# Mutating an antibody against an Allisonella cysteine-rich protein

The target was the CPCC family cysteine-rich protein from Allisonella.

Target sequence: MEEADRSHICPVCRKHKFKWFNASEECSVCGWIDDAVQEKYPDWGGCQNDMSLNEARKAYKEGRPIE

Starting antibody Fv, numbered sequentially along each chain: VH: QVQLQESGAEVMKPGASVKISCKATGYTSTSNLMEWMKQRPGGGLEYIGEIYLDDGSTYYNEKFKGKATFTADTSSNTAYMQLSSLTSEDSAVYYCARPANGRMYWGQGTTLTVSS VL: DIELTQSPATLSVTPGDSVSLSCRASQSIGYSLHWYQQKSHEPPRLLIKYATTLQSGIPSRFSGSGSGTDFTLSINSVETEDFGMYFCGQVYNELITFGGGTKLEIK

Predicted complex (target, then binder):
């Protein structure tokens, strides 16, 4: 598997393109830190981000900060 | 509470096929992923692959391509795994597992015995 | 494939002892390492996710540490209900893999 070839769009805001797969990059728009575990398990918090992906999506939609 | 109920134990002949079911019950708002694991006697766990119950999309460990086939019945929230061309190497306990509510839920396991 | 190597294979201890179980990954996986407990005739139970995050309902005598390639599950003052198998598993990429397990048994 080639990590470098897996750039992808921030799953929270969908406005930022991460350069590297699962490299802990922070989204410049919403603050979500790239984490393949949280994308696979969107109900899991306490990973790179304290919020789960689902919680972060809801917070972003409501205009609240991502943590 | 999320609960995963697998179908009962199976005794099969070599060359046959078997279909194992995993029904998810309980309240969850956010997860449709079901993963499948194999555990041989006295052994470790092997990941077989996964299916999303909402759209049927799948991913297979290359080792199990051609052996395992996943399907789902979204209306009953049930995942299925078919194992084909059974051999004694397929004798194992098979688990479904579902990430939800910040946790990982596991079925009770389905014991498959393939008689030589 | 990312290989996980657990050591020791068997760890014999007396209740009250403190122990450490090792899991080593064949490549860096950041914190994407999870610890499971499996008792006889039961499915695995998630103890620690993401290397260090203790699951709700798991006693505080369990802790996880490490990152990258070297991970440790620690049990402070083993109790009789802690005997059984312990597996590490990684979810760094699409292919999930598990270690071979460590059996924690009574001396």
């Amino acid at each position: 598997m080639e990590e470098a070839d897996r750039s992808h769009i921030c799953p929270v805001c969908r406005k930022h393109k991460f350069k590297w797969f699962n490299a802990s990059e922070e989204c410049s728009v919403c603050g979500w830190i790239d984490d393949a575990v949280q994308e696979k398990y969107p109900d899991w918090g306490g990973c790179q981000n304290d919020m789960s992906l689902n919680e972060a999506r809801k917070a972003y939609k409501e205009g609240r900060p991502i943590e | 509470q999320v609960q995963l109920q697998e179908s009962g134990a199976e005794v099969m002949k070599p060359g046959a096929s078997v279909k194992i079911s995993c029904k998810a019950t309980g309240y969850t708002s956010t997860s449709n992923l079901m993963e499948w694991m194999k555990q041989r006697p006295g052994g470790g766990l092997e990941y077989i692959g996964e299916i999303y119950l909402d759209d049927g999309s799948t991913y297979y460990n290359e080792k199990f391509k051609g052996k395992a086939t996943f399907t789902a019945d979204t209306s009953s929230n049930t995942a299925y795994m078919q194992l084909s061309s059974l051999t004694s190497e397929d004798s194992a306990v098979y688990y479904c597992a579902r990430p939800a509510n910040g946790r990982m839920y596991w079925g009770q396991g389905t014991t498959l015995t393939v008689s030589s | 494939d990312i290989e996980l190597t657990q050591s020791p294979a068997t760890l014999s201890v007396t209740p009250g002892d403190s122990v450490s179980l090792s899991c080593r990954a064949s490549q860096s996986i950041g914190y994407s390492l999870h610890w499971y407990q499996q008792k006889s005739h039961e499915p695995p139970r998630l103890l620690i996710k993401y290397a260090t995050t203790l699951q709700s309902g798991i006693p505080s005598r369990f802790s996880g540490s490490g990152s990258g390639t070297d991970f440790t599950l620690s049990i402070n003052s083993v109790e009789t209900e802690d005997f059984g198998m312990y597996f590490c598993g990684q979810v760094y990429n699409e292919l999930i893999t598990f270690g071979g397990g460590t059996k924690l048994e009574i001396k």

All structures and binding outcomes here were computed predictions, not laboratory measurements.

Trial 1. Light S32A, placed in the starting design, left predicted binding about where it was. Serine and alanine both only grazed target V37 from this CDR-L1 position, suggesting that the hydroxyl contributed little. Light E94 gained a backbone hydrogen bond to target K40 without evident benefit, and the starting sequence remained the working design.

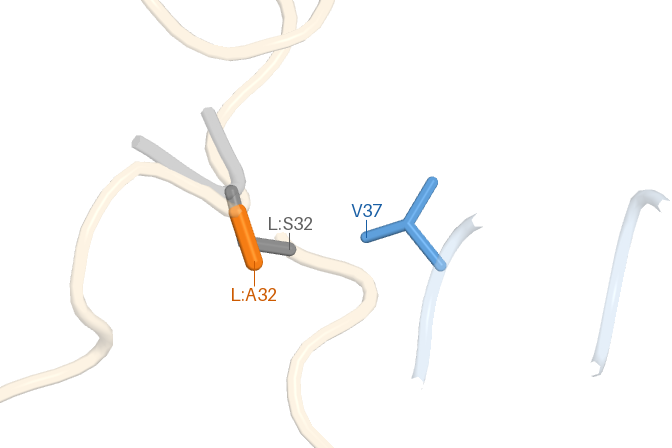
Light S32A beside target V37, with the old side chain gray, the new one orange and the target blue. Dashes in these pictures mark polar contacts in a single prediction; the text goes by what most predictions agree on, which may be fewer bonds.

Trial 2. Light V91T appeared to improve modelled binding and entered the working design. In CDR-L3, valine had rested against target K40 and Y41, while the similarly sized but more polar threonine kept only Y41. Heavy N101 gained a backbone hydrogen bond to target D43, and heavy G102 lost its backbone-to-backbone bond with that residue. These exchanges did not clearly explain the gain.

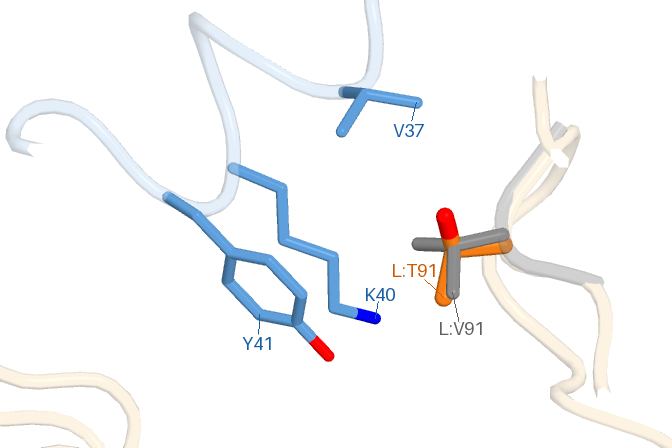
Light V91T with target V37, K40 and Y41.

Trial 3. According to the prediction, the light L95P variant bound much like the working design, and it was not kept. Neither residue made steady contact with the target from this spot in CDR-L3. Elsewhere, a new salt bridge from light E94 to target K40 may have offset a lost hydrogen bond from heavy T30 to target D43.

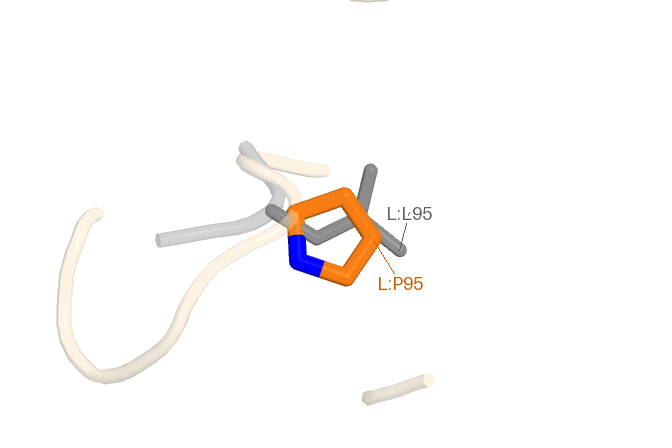
Light L95P, with no target residue near enough to draw.

Trial 4. The predicted effect of heavy E35W was a large reduction in binding, so the glutamate stayed. This CDR-H1 residue had both hydrogen-bonded to target Y41 and pressed against it. The variant could not be placed reliably on the target, leaving its contacts unknown. Tryptophan probably crowded the site while removing an acceptor for the tyrosine's hydroxyl.

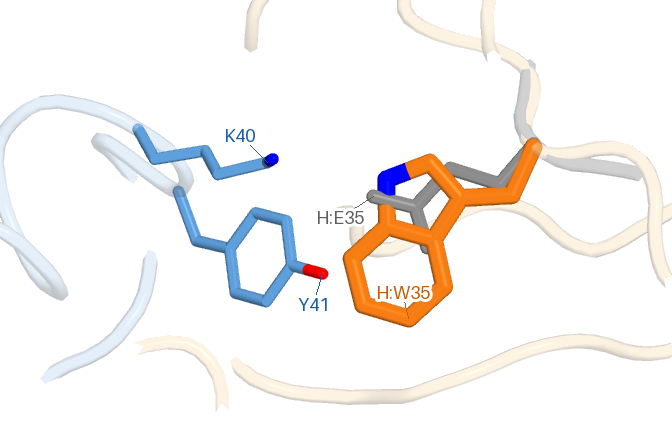
Heavy E35W overlaid on the earlier design's pose, with target K40 and Y41.

Trial 5. For heavy L33N + light T91D, the computed verdict was strongly unfavorable, and both were dropped. The leucine in CDR-H1 and the threonine in CDR-L3 had both leaned on target Y41, with the leucine also reaching target K40. No dependable pose emerged for the variant. An amide and a negative charge may have been poor neighbors for the aromatic ring, though their effects could not be separated.

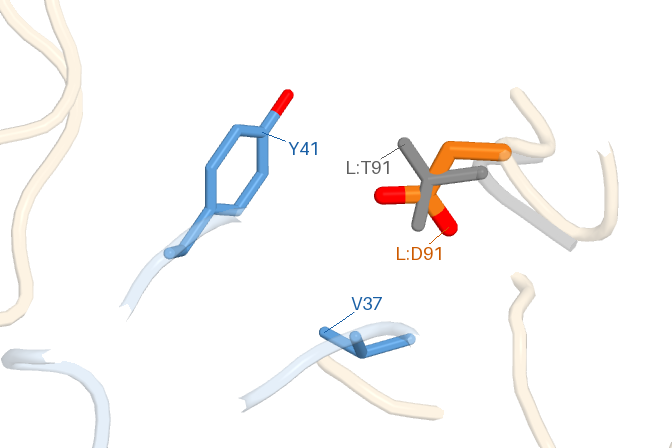
Light T91D overlaid on the earlier design's pose, with target V37 and Y41.

Trial 6. Heavy G102N, placed in the working design, shifted predicted binding favorably and was kept. The CDR-H3 glycine had made a backbone hydrogen bond to target D43. Asparagine bonded backbone to backbone with D43 and also reached the backbone of target G45, plausibly a good use of its amide. Meanwhile, heavy S29 gained a hydrogen bond to target D43 and heavy N101 lost one.

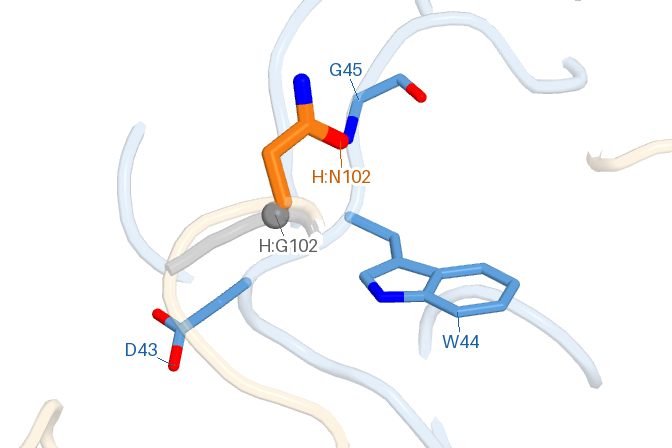
Heavy G102N with target D43, W44 and G45.

Trial 7. Heavy P99I appeared to impair modelled binding severely and was discarded. Proline had sat against target Y41 near the base of CDR-H3, whereas the isoleucine variant had no trustworthy placement. Both side chains are nonpolar, so proline's compact shape or its restraint of the backbone probably mattered.

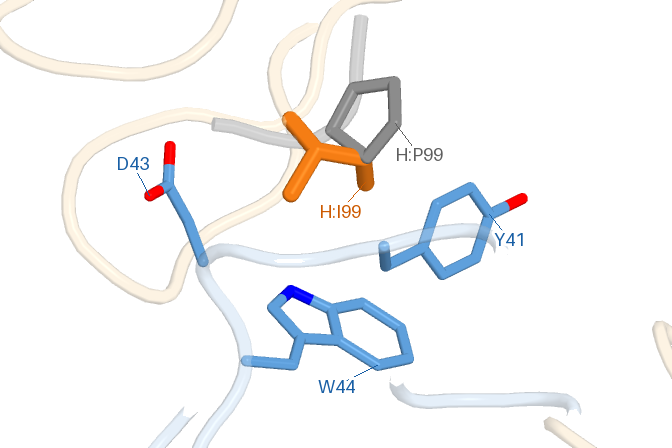
Heavy P99I with target Y41, D43 and W44.

Trial 8. The light I96V variant was predicted to bind about as well as the working design, which stayed unchanged. Isoleucine in CDR-L3 had packed against target K40, while valine, one carbon smaller, merely brushed K40 and Y41. A new contact between light Y92 and target F21 may have compensated for the looser fit.

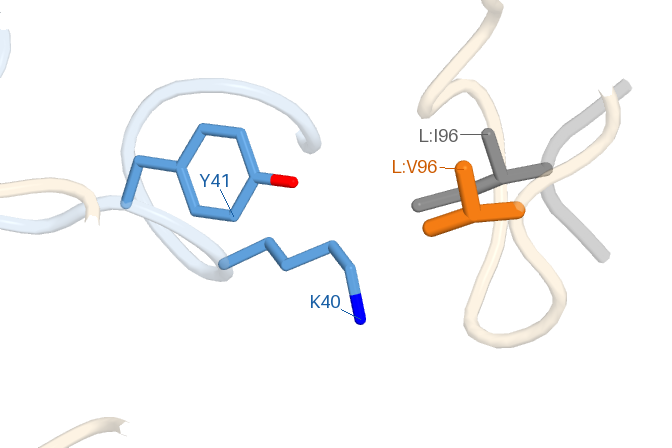
Light I96V with target K40 and Y41.

Trial 9. The computed effect of heavy L33P + heavy N102K was a steep drop in binding, and neither was retained. Proline still touched target Y41. Lysine formed a salt bridge with target E55 but gave up asparagine's bonds to the backbones of target D43 and G45. CDR-H1 contacts also shifted: heavy S29 and T30 lost hydrogen bonds as heavy N32 engaged target P42 and D43. Either mutation, or both, could have been responsible.

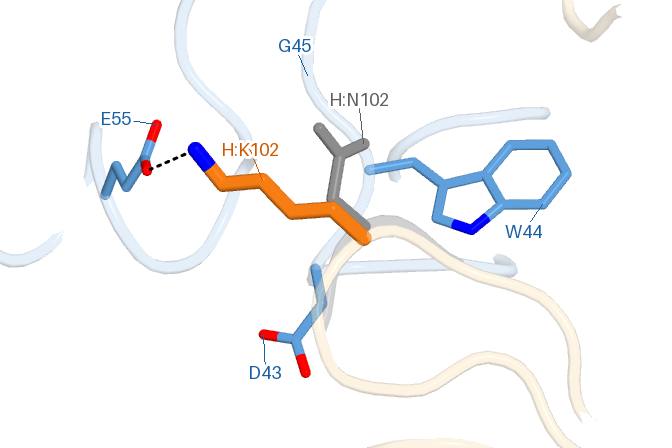
Heavy N102K with target D43, W44, G45 and E55.

Trial 10. For heavy L33D, the prediction was unfavorable, so leucine remained. Its packing against target Y41 gave way to glancing contacts with K40 and Y41. Aspartate made no salt bridge with the target lysine, so it seems to have sacrificed a useful nonpolar surface for an unrewarded charge.

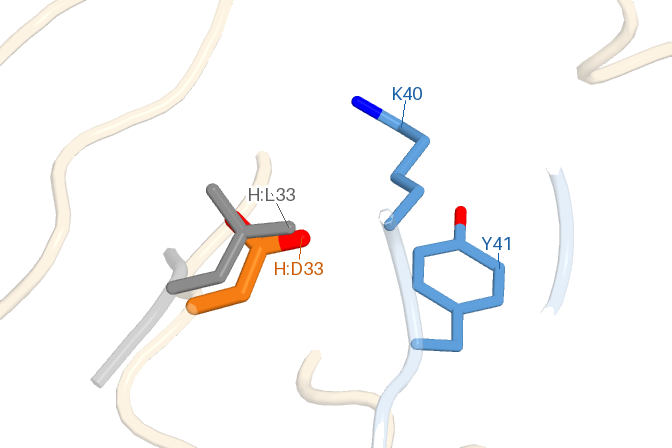
Heavy L33D with target K40 and Y41.

Trial 11. Light Y50L + light I96P, introduced into the working design, shifted predicted binding unfavorably and were set aside. The CDR-L2 tyrosine had covered target D35, V37, C47 and Q48 and hydrogen-bonded to D35. Leucine, smaller and lacking a hydroxyl, reached only V37 and C47. Proline preserved the contact with target K40, making the lost tyrosine the likelier cause, although neither mutation was tested alone.

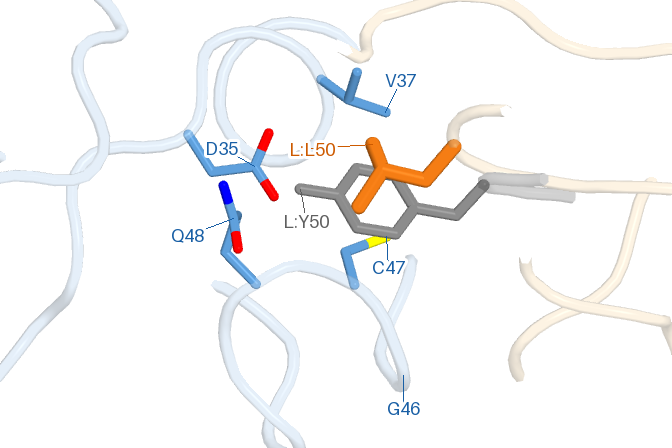
Light Y50L with target D35, V37, G46, C47 and Q48.

Trial 12. Heavy E35D appeared to weaken modelled binding and was not adopted. Aspartate kept the hydrogen bond to target Y41 but no longer packed against it. Among other shifts, heavy N102 lost its backbone pairing with target D43. Together with the tryptophan result, this suggested that the site favored glutamate's particular length as well as its carboxylate.

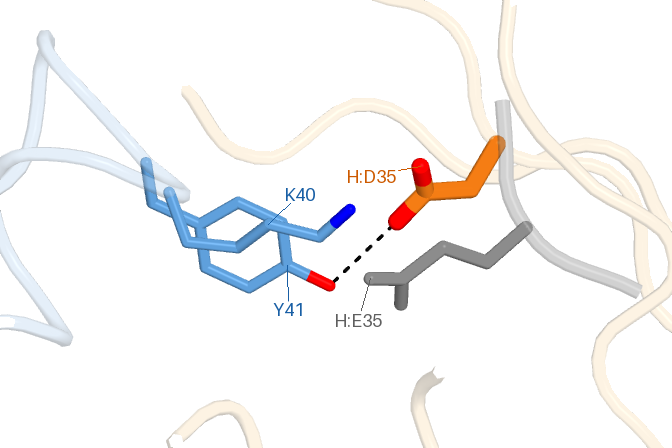
Heavy E35D with target K40 and Y41.

Trial 13. According to the prediction, the heavy L33F variant bound worse than the working design, and leucine stayed again. Phenylalanine still met target Y41, but heavy M104 lost target W44, and light Y50 and T53 lost contacts with target Q48 and G46, respectively. Despite new contacts elsewhere, the larger ring may have nudged the interface out of its better fit.

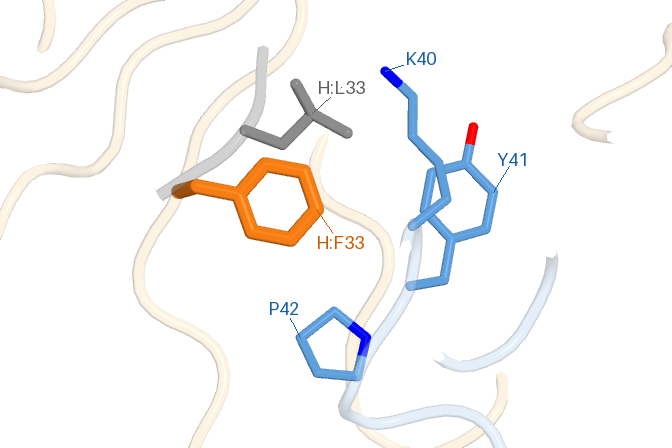
Heavy L33F with target K40, Y41 and P42.

Trial 14. The predicted effect of heavy A100G + heavy N101T was an improvement, and both CDR-H3 mutations joined the working design. Alanine had only skimmed target D43 and W44, whereas glycine made a backbone hydrogen bond to W44. Threonine, like asparagine before it, hardly touched target D43. Light Y50 gained hydrogen bonds to target Q48 and light Y92 met target F21, though light T53 lost its bond to target G46. Glycine's flexibility may have helped the loop settle, but the credit belonged to the pair.

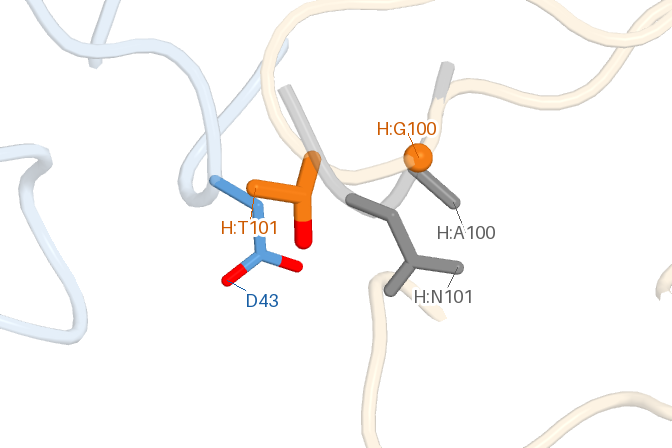
Heavy A100G + heavy N101T with target D43.

Trial 15. For light N93D, the computed verdict was essentially neutral, and asparagine stayed. Both residues lay against target F21 from CDR-L3, with no contacts changing elsewhere. Their shared shape apparently mattered more here than their difference in charge.

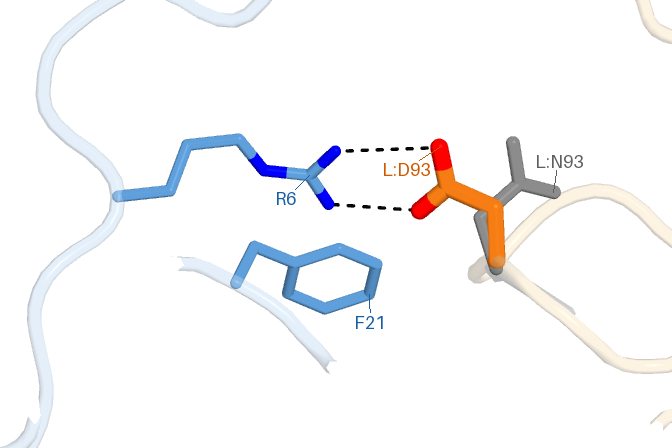
Light N93D with target R6 and F21.

Trial 16. Heavy P99R, placed in the working design, sharply lowered predicted binding and was rejected. Proline had packed against target Y41, but the arginine variant yielded no reliable complex to inspect. As with isoleucine, losing the small, rigid ring was a plausible cause, perhaps compounded by arginine's length and charge.

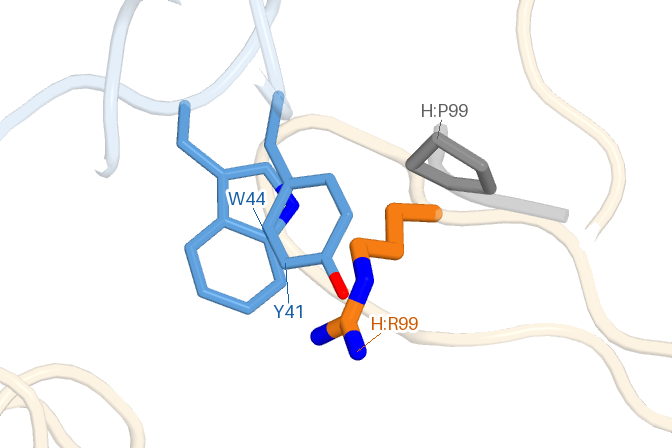
Heavy P99R overlaid on the earlier design's pose, with target Y41 and W44.

The best design came from trial 14 and carried light V91T + heavy A100G + heavy N101T + heavy G102N. It was predicted to bind far better than the starting antibody, with a confidently modelled interface.

Final sequence: VH: QVQLQESGAEVMKPGASVKISCKATGYTSTSNLMEWMKQRPGGGLEYIGEIYLDDGSTYYNEKFKGKATFTADTSSNTAYMQLSSLTSEDSAVYYCARPGTNRMYWGQGTTLTVSS VL: DIELTQSPATLSVTPGDSVSLSCRASQSIGYSLHWYQQKSHEPPRLLIKYATTLQSGIPSRFSGSGSGTDFTLSINSVETEDFGMYFCGQTYNELITFGGGTKLEIK

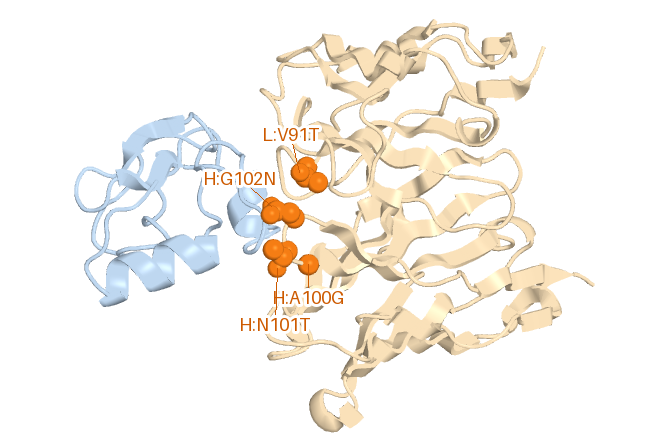
The final complex, with the target pale blue, the antibody pale orange and side chains that differ from the start as orange spheres.

The predictions favored a close fit around target Y41: a medium-sized nonpolar leucine at heavy 33, a hydrogen-bonding glutamate at heavy 35, a compact proline at heavy 99 and a small, uncharged threonine at light 91. Next door, target K40 formed a salt bridge with heavy E50, which was never varied.

Along target D43, W44 and G45, they favored hydrogen bonds involving the backbone, supplied by a CDR-H3 with asparagine at heavy 102 and the glycine–threonine pair at heavy 100 and 101. Light H34, L46 and K49, also untested, packed around target W44. Tyrosine at light 50 offered both a broad ring and a hydroxyl to the patch around target D35 and Q48, while light Y92 and N93 covered target F21.

The substitutions tried singly at light 32, 93, 95 and 96 made little difference. What the predictions most consistently disfavored was disturbing the residues around target Y41, whether by adding bulk, shortening the glutamate, trading nonpolar packing for charge or replacing the proline.